# Designing a nanobody against a bacterial DUF3221 domain-containing protein

The target, a DUF3221 domain-containing protein: MKKIISLILLLLILTACSNDPQKESSVEANGIVESVDGYSIVVNSFKENSKKVTADKGEKIYFDIEDKYYNEEGKKIKLSEIKRNDKVLIELSDDYKIQETYPGKIDSMDVIKIIKLNS

The starting nanobody, numbered sequentially rather than by an antibody scheme: QVQLQESGGGLVQAGGSLRLSCAASGSSISSYSVGWYRQAPGKEREFVATIGWLGRTFYADSVKGRFTISRDNAKNTVYLQMNSLKPEDTAVYYCAVDPGGFVSRRGDPAYWGQGTQVTVSS

Here is the predicted structure of the unmutated complex.
Amino acid sequence: MKKIISLILLLLILTACSNDPQKESSVEANGIVESVDGYSIVVNSFKENSKKVTADKGEKIYFDIEDKYYNEEGKKIKLSEIKRNDKVLIELSDDYKIQETYPGKIDSMDVIKIIKLNS
Amino acid sequence: QVQLQESGGGLVQAGGSLRLSCAASGSSISSYSVGWYRQAPGKEREFVATIGWLGRTFYADSVKGRFTISRDNAKNTVYLQMNSLKPEDTAVYYCAVDPGGFVSRRGDPAYWGQGTQVTVSS
């Protein structure tokens, strides 16, 4: 009886106080698909979404990612459904890193999802 | 063996400006990312800004729009222009070289300067 109650109380405490969900922060970026291979995309005009108006026109980023694509309804889609000139919304970890190359490269570990936008 | 020397710290009133310099010697930094970090008393060192050798930059959200990182490879030096300073910006500021070939908000700094004190009075 005491052990079961203590375990339930510990579970409730861990649930309430365990992780800081606000620490799983992400950032969103926009881009326009420049090219698609069978296993990767190149995105032009890659730029983080910002509440500030900036002169930043974005950059070209290569993603070697086959399987993190979604539509706006949240349904997983195949890379073959992504075409040149599609607009994408890219959700990234907030500590993502860009390899200093041209184009830049963002590793799949830093990408949460890539969303094909309908318009 | 790169050696880093920060300068430009000091006491400034809120709303004021300072320009920090990170002069490198011993090796060229033209092929490295360089970052600024800061540590206030009793707090962990936190990221401020970084610049890659191709010009990519990242800024902490708390300084974005107020601080500008730049580099001058001919002088082997990186700068942090700090405008609209707030008391919360009071810290020791460090520069560090990141040899990993990336730019990011965290970086992987390997070589640190000695730090320069910035104090912002209200």

All structures and binding effects here are computed, not measured, and may be mistaken.

## R56G+G101E

What happens to predicted binding in the R56G+G101E candidate? It drops sharply, and no reliable complex emerges.

In the starting binder, R56 in CDR2 forms salt bridges with target E59 and E100, packs against target I98 and hydrogen-bonds to the backbone of target T101. Glycine can do none of this. In CDR3, G101 pairs backbone to backbone with target E100, so glutamate there may also add repulsion. The starting design remains the template, the best design so far and the base for the next candidate.

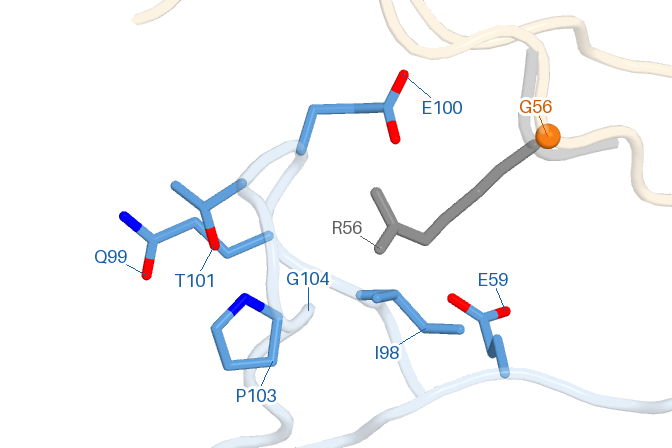
R56G laid onto the earlier design's pose near target E59, I98, E100 and T101, with the old side chain gray, the new one orange and target residues blue. In every panel, a dashed line is a polar contact in that particular model; the text goes by what most predictions agree on, which may be fewer bonds.

## F58L+R106L

Is F58L+R106L predicted to bind the target more weakly than the template, or more strongly? More strongly, the prediction says.

Binder F58 in CDR2 rests against target Y96 and I98, whereas the smaller leucine only grazes target E48 and Y96. In CDR3, R106 hardly reaches target D95, but leucine packs against it. Elsewhere, the binder's framework K64 gains a salt bridge with target E48, and its S104 gains hydrogen bonds to the backbone of target D95 and Y96. The loops may be settling more closely, though neither substitution can take the credit alone. Both enter the template.

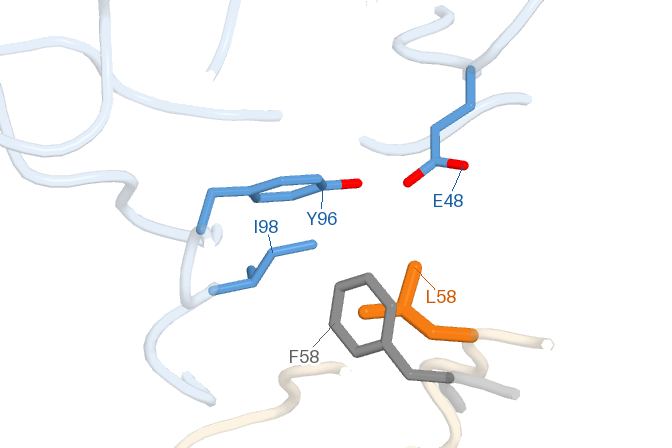
F58L beside target E48, Y96 and I98.

## L54Y+G101D

Is L54Y+G101D expected to weaken or strengthen binding? It strengthens it.

Like the leucine it replaces, binder Y54 in CDR2 hydrogen-bonds through its backbone to target E100 and packs against target E100, T101 and Y102. Binder D101 keeps glycine's backbone pairing with target E100.

The changes lie nearby. Binder W53 and R105 gain hydrogen bonds to the backbone of target E100 and D94, respectively, and binder V103 now packs against target I98. Binder R56 stops packing against target E100, and binder F102 against target I98. Tyrosine's broad ring or aspartate's less flexible backbone might steady the loops, but their effects cannot be separated. Both substitutions are carried forward.

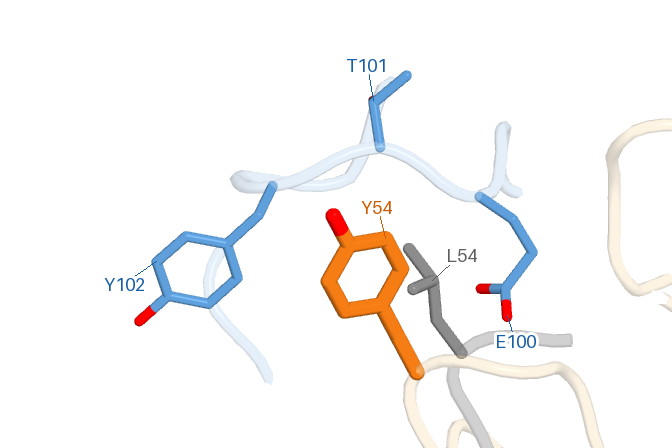
L54Y beside target E100, T101 and Y102.

## R56P+S104T

Is it true that R56P+S104T would leave predicted binding unaffected? No, it falls steeply, with no credible docking.

Proline removes binder R56's salt bridges to target E59 and E100 and constrains the CDR2 backbone. Binder S104 hydrogen-bonds to the backbone of target D95 and Y96 while lying against target K97. Threonine keeps the hydroxyl, but its extra methyl group may crowd that spot. The template stands.

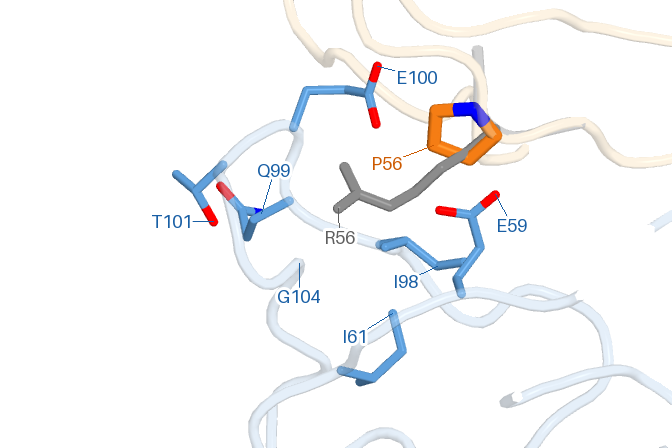
R56P overlaid on the earlier pose, near target E59, I98, E100 and T101.

## R56K+L58I

True or false: R56K+L58I strengthens predicted binding. False; it becomes far weaker, and the binder's placement is uncertain.

Lysine keeps binder R56's charge but lacks the flat, branched group that can engage target E59, E100 and the T101 backbone together. Binder L58 only brushes target E48 and Y96, so its contacts say little about isoleucine's effect. Neither substitution is kept.

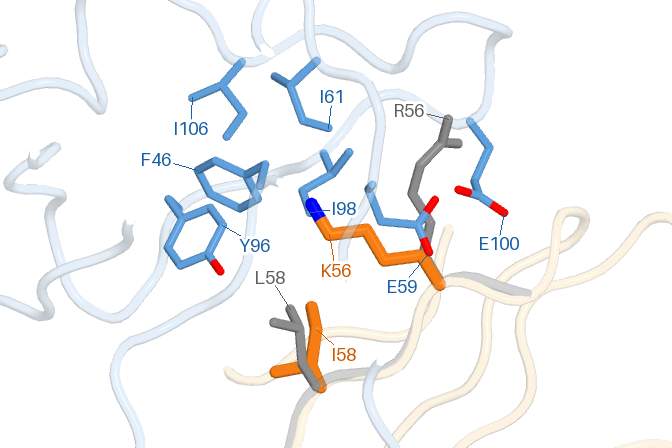
R56K and L58I overlaid on the earlier pose, near target E59, Y96, I98 and E100.

## G55E+F102P

What happens to modelled affinity when G55E+F102P is introduced into the binder? It falls a long way, leaving no dependable binding position.

Binder G55 in CDR2 sits at the edge of target E100, where another negative charge would probably be unwelcome. Binder F102 lies against target K97 and Q99. Proline gives up that aromatic surface and may distort CDR3 between the backbone bonds of binder D101 and V103. The template is unchanged.

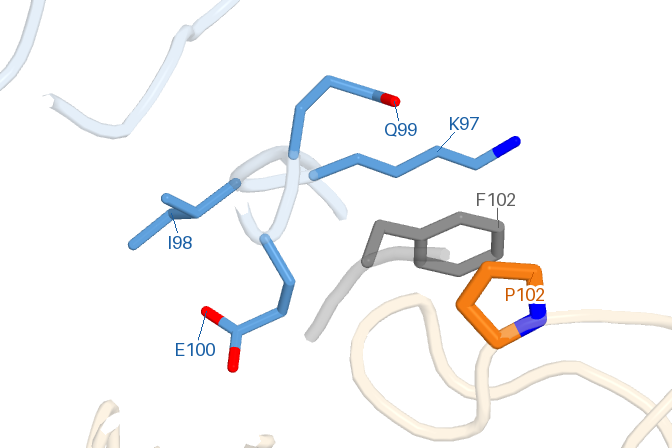
F102P overlaid on the earlier pose, near target K97, I98, Q99 and E100.

## W53N+R56K

What happens to computed binding in the W53N+R56K candidate? It likely goes down greatly, as no convincing complex is found.

Binder W53 in CDR2 packs against target E100 and hydrogen-bonds with both its side chain and its backbone. Asparagine can form hydrogen bonds but offers much less surface. With binder R56 also replaced, two partners of target E100 change at once, which may explain the loss. The candidate is set aside.

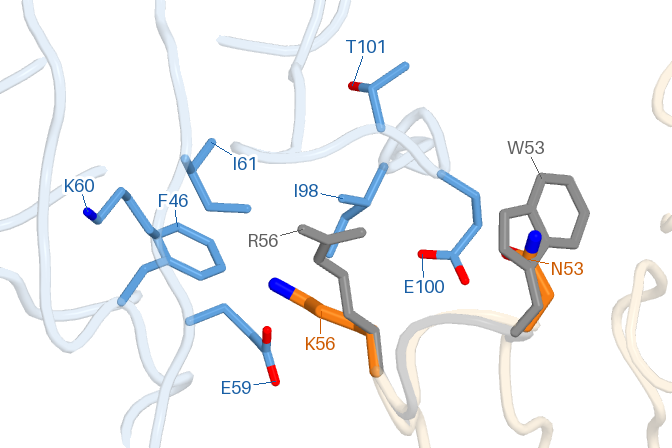
R56K and W53N overlaid on the earlier pose, near target E59, I98, E100 and T101.

## F102S+R105Y

Would F102S+R105Y be expected to bind more weakly than the template, or more strongly? Much more weakly, most likely; its docking is unresolved.

Serine is probably too small to replace binder F102's ring against target K97 and Q99. Binder R105 in CDR3 forms a salt bridge with target E48 and a hydrogen bond to the backbone of target D94, and neutral tyrosine cannot supply the salt bridge. The template keeps both residues.

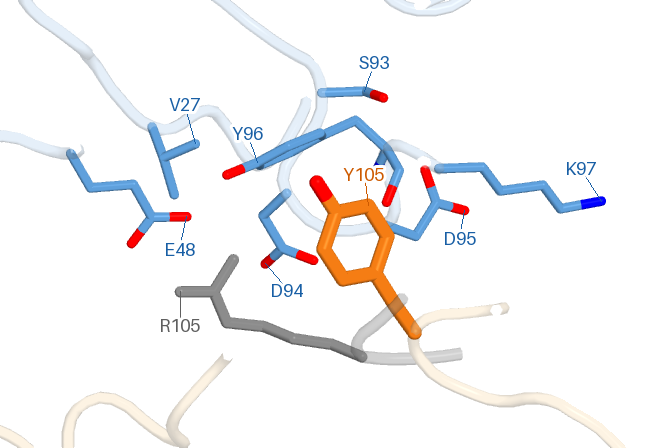
R105Y overlaid on the earlier pose, near target E48, D94, D95 and Y96.

## G52E+F102Y

Does G52E+F102Y weaken or strengthen predicted binding? It weakens it severely, and no trustworthy complex forms.

Binder G52 in CDR2 makes only glancing contact with target E100, so glutamate would add bulk and like charge beside that acid. Tyrosine preserves the ring that binder F102 lays against target K97 and Q99. G52E is the likelier culprit, although the added hydroxyl is not tested alone. Neither is adopted.

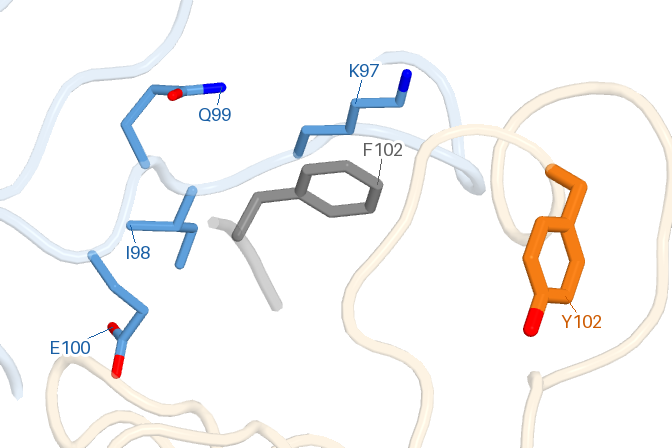
F102Y overlaid on the earlier pose, near target K97, I98, Q99 and E100.

## L58F+S104K

Is it true that L58F+S104K would leave modelled binding unaffected? No, it is predicted to drop heavily, with no reliable placement.

L58F restores the binder's original ring, which once lay against target Y96 and I98. S104K swaps the short hydroxyl side chain that bonds to the target's D95 and Y96 backbone for a long, positive one beside target K97. Crowding and repulsion are both plausible. The template stays.

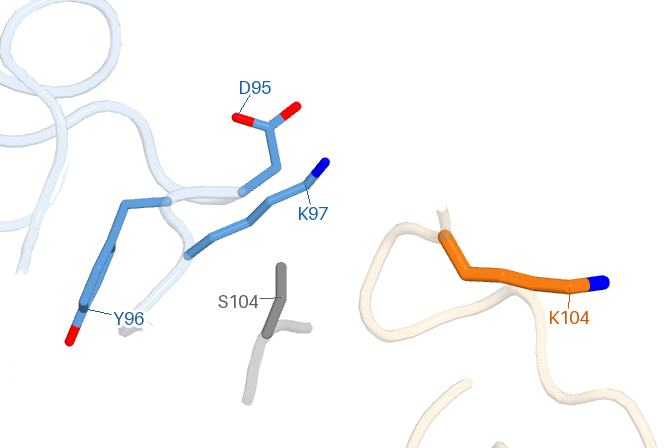
S104K overlaid on the earlier pose, near target D95, Y96 and K97.

## R56K+S104V

True or false: R56K+S104V strengthens computed binding. False; it is much weaker, and the complex is poorly defined.

Valine has no hydroxyl to reproduce binder S104's bonds to the backbone of target D95 and Y96. Lysine at binder position 56 has now fared badly with three different partners, suggesting that charge alone does not satisfy target E59 and E100. This candidate is also dropped.

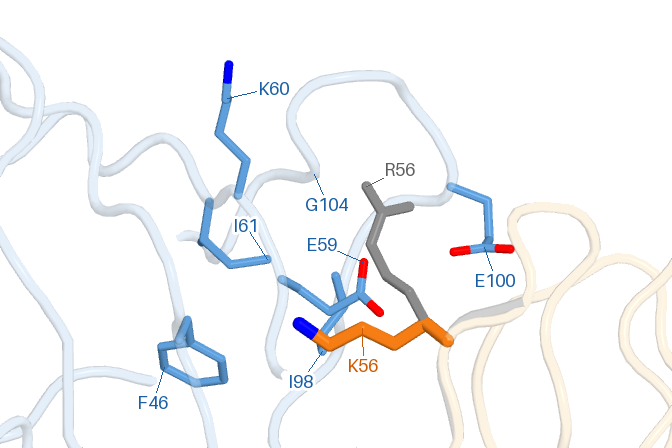
R56K overlaid on the earlier pose, near target E59, I98 and E100.

## Y54E+R105P

What happens to predicted affinity when Y54E+R105P is introduced? It falls sharply, and the binder finds no clear seat.

Glutamate replaces binder Y54's ring, which covers target E100, T101 and Y102, with a charge that target E100 may repel. Proline removes the side chain with which binder R105 reaches target E48 and D94, and could bend CDR3. The template is retained.

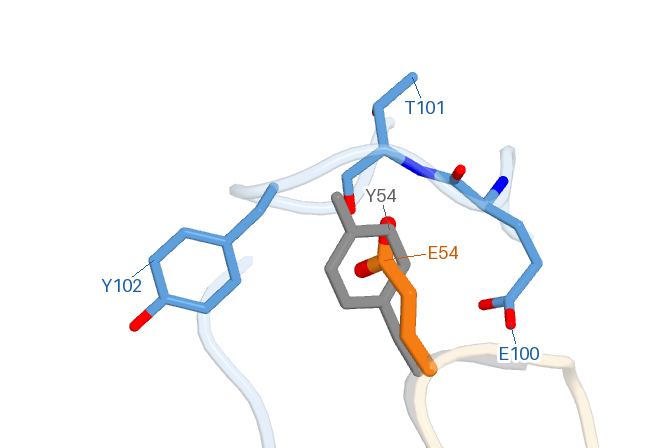
Y54E overlaid on the earlier pose, near target E100, T101 and Y102.

## Y54F+L58F

What happens to modelled binding in the Y54F+L58F candidate? It likely goes far down, with no credible arrangement of the two proteins.

The contacts do not explain this well. Binder Y54 hydrogen-bonds to target E100 through its backbone, which phenylalanine retains along with the ring. Binder F58 is compatible with the starting complex, though it might not suit the adjusted interface. Y54 and L58 stay in the template.

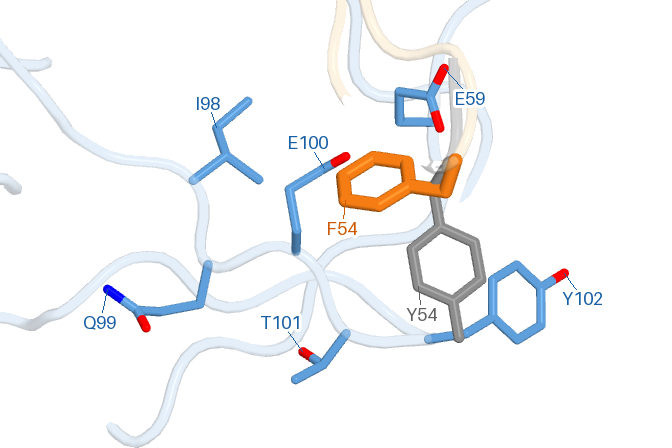
Y54F overlaid on the earlier pose, near target E100, T101 and Y102.

## G52H+R56S

Is G52H+R56S predicted to bind more weakly than the template, or more strongly? Far more weakly, by prediction, and without a dependable docking.

Histidine puts a ring where binder G52 just meets target E100, and there may be no room for it. Serine is too short and uncharged to take over binder R56's salt bridges with target E59 and E100. Neither substitution goes forward.

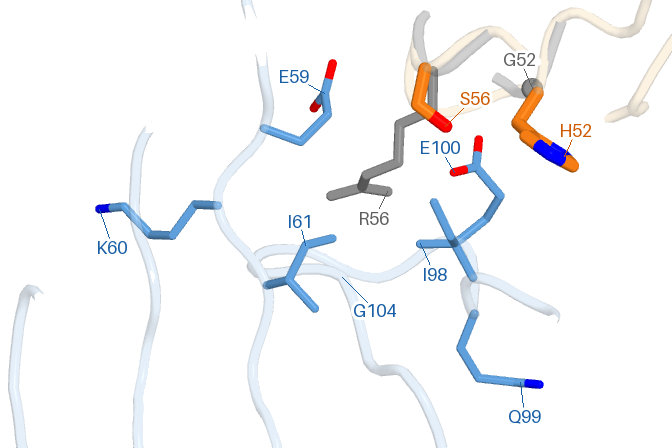
R56S and G52H overlaid on the earlier pose, near target E59, I98, Q99 and E100.

## Y54H+S104P

Is Y54H+S104P expected to weaken or strengthen binding? It weakens it greatly, leaving the complex uncertain.

Histidine offers a smaller, more polar ring than binder Y54 to target T101 and Y102. Proline lacks the hydroxyl that links binder S104 to the target's D95 and Y96 backbone, and it restricts the loop's shape. Either could contribute. The template holds.

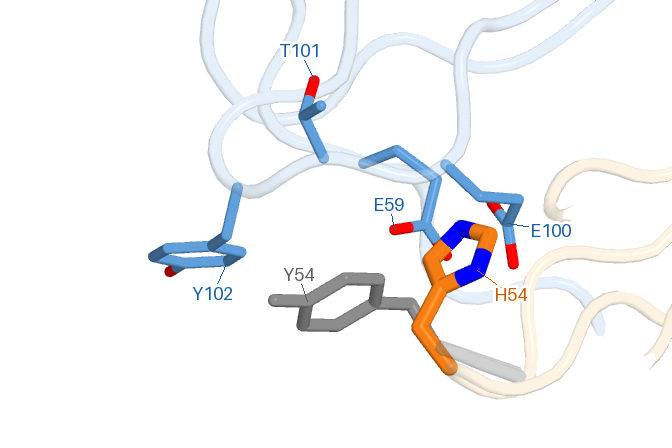
Y54H overlaid on the earlier pose, near target E100, T101 and Y102.

## G52L+D101E

Is it true that G52L+D101E would leave modelled binding unaffected? No, it drops steeply, and no convincing fit appears.

Leucine is another sizeable replacement for binder G52 near target E100. Its fate alongside glutamate and histidine points to limited space more than charge. Binder D101 pairs with target E100 through its backbone, which glutamate could also do, so that contact does not account for the loss. The candidate is discarded.

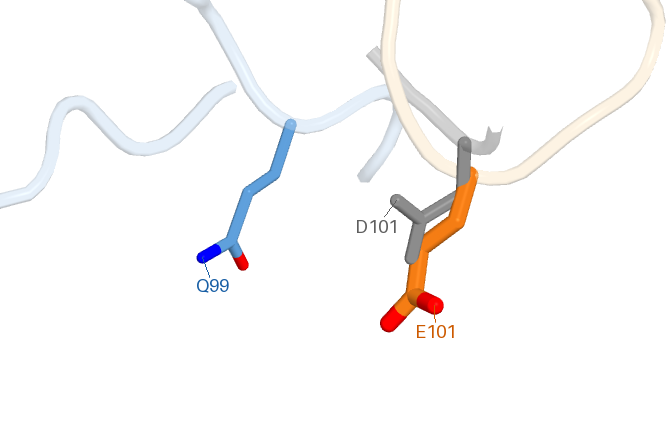
D101E beside target Q99.

## G55F+R56E

True or false: G55F+R56E strengthens predicted binding. False; it gets much weaker, with no reliable complex.

R56E reverses the binder's charge opposite target E59 and E100, probably turning attraction into repulsion. G55F adds a large ring near target E100, where glycine's small size or flexibility may help CDR2 turn. The template is unchanged.

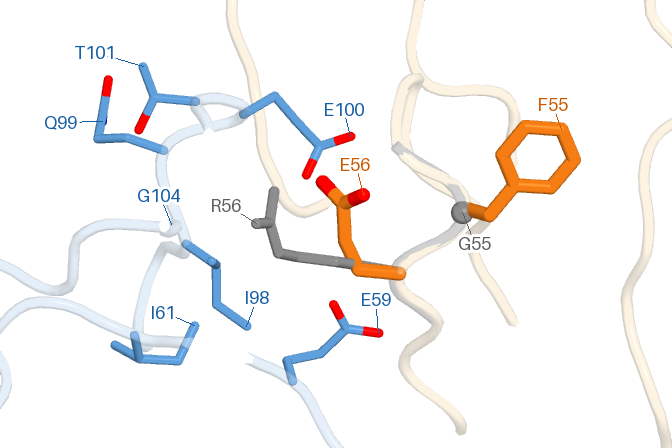
R56E and G55F overlaid on the earlier pose, near target E59, I98, E100 and T101.

## The best design

The best design carries L54Y+F58L+G101D+R106L. It is predicted to bind far better than the starting nanobody, with a confidently modelled interface.

Its sequence: QVQLQESGGGLVQAGGSLRLSCAASGSSISSYSVGWYRQAPGKEREFVATIGWYGRTLYADSVKGRFTISRDNAKNTVYLQMNSLKPEDTAVYYCAVDPGDFVSRLGDPAYWGQGTQVTVSS

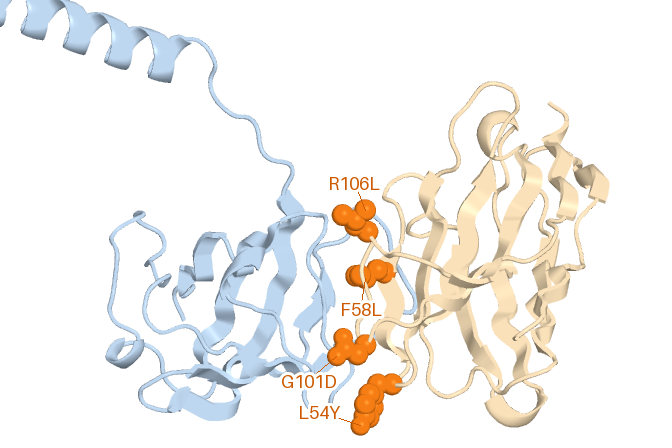
The whole final complex, with the target pale blue, the binder pale orange and side chains that differ from the start as orange spheres.

## What this target wants from a binder

The predictions favor a binder that follows the target's loop from D94 to Y102 and meets its acidic residues with positive charges. Since every candidate changes two positions, individual preferences are inferences.

In CDR2, they favor W53 against target E100, Y54 across target E100 to Y102, and R56 bridging target E59 and E100. Leucine at binder position 58 accompanies the better designs despite little direct contact.

In CDR3, binder D101 and V103 pair with the backbone of target E100 and I98. The favored side chains are F102's ring against target K97 and Q99, S104's small hydroxyl toward the target's D95 and Y96 backbone, and L106 against target D95. Binder R105 and framework K64 supply positive charge to target E48.

The predictions argue against replacing binder R56, even with lysine, or giving up binder S104 or R105. They also disfavor side chains larger than glycine at binder positions 52 and 55, judging by those tried, along with prolines in the contact loops and glutamates near target E100.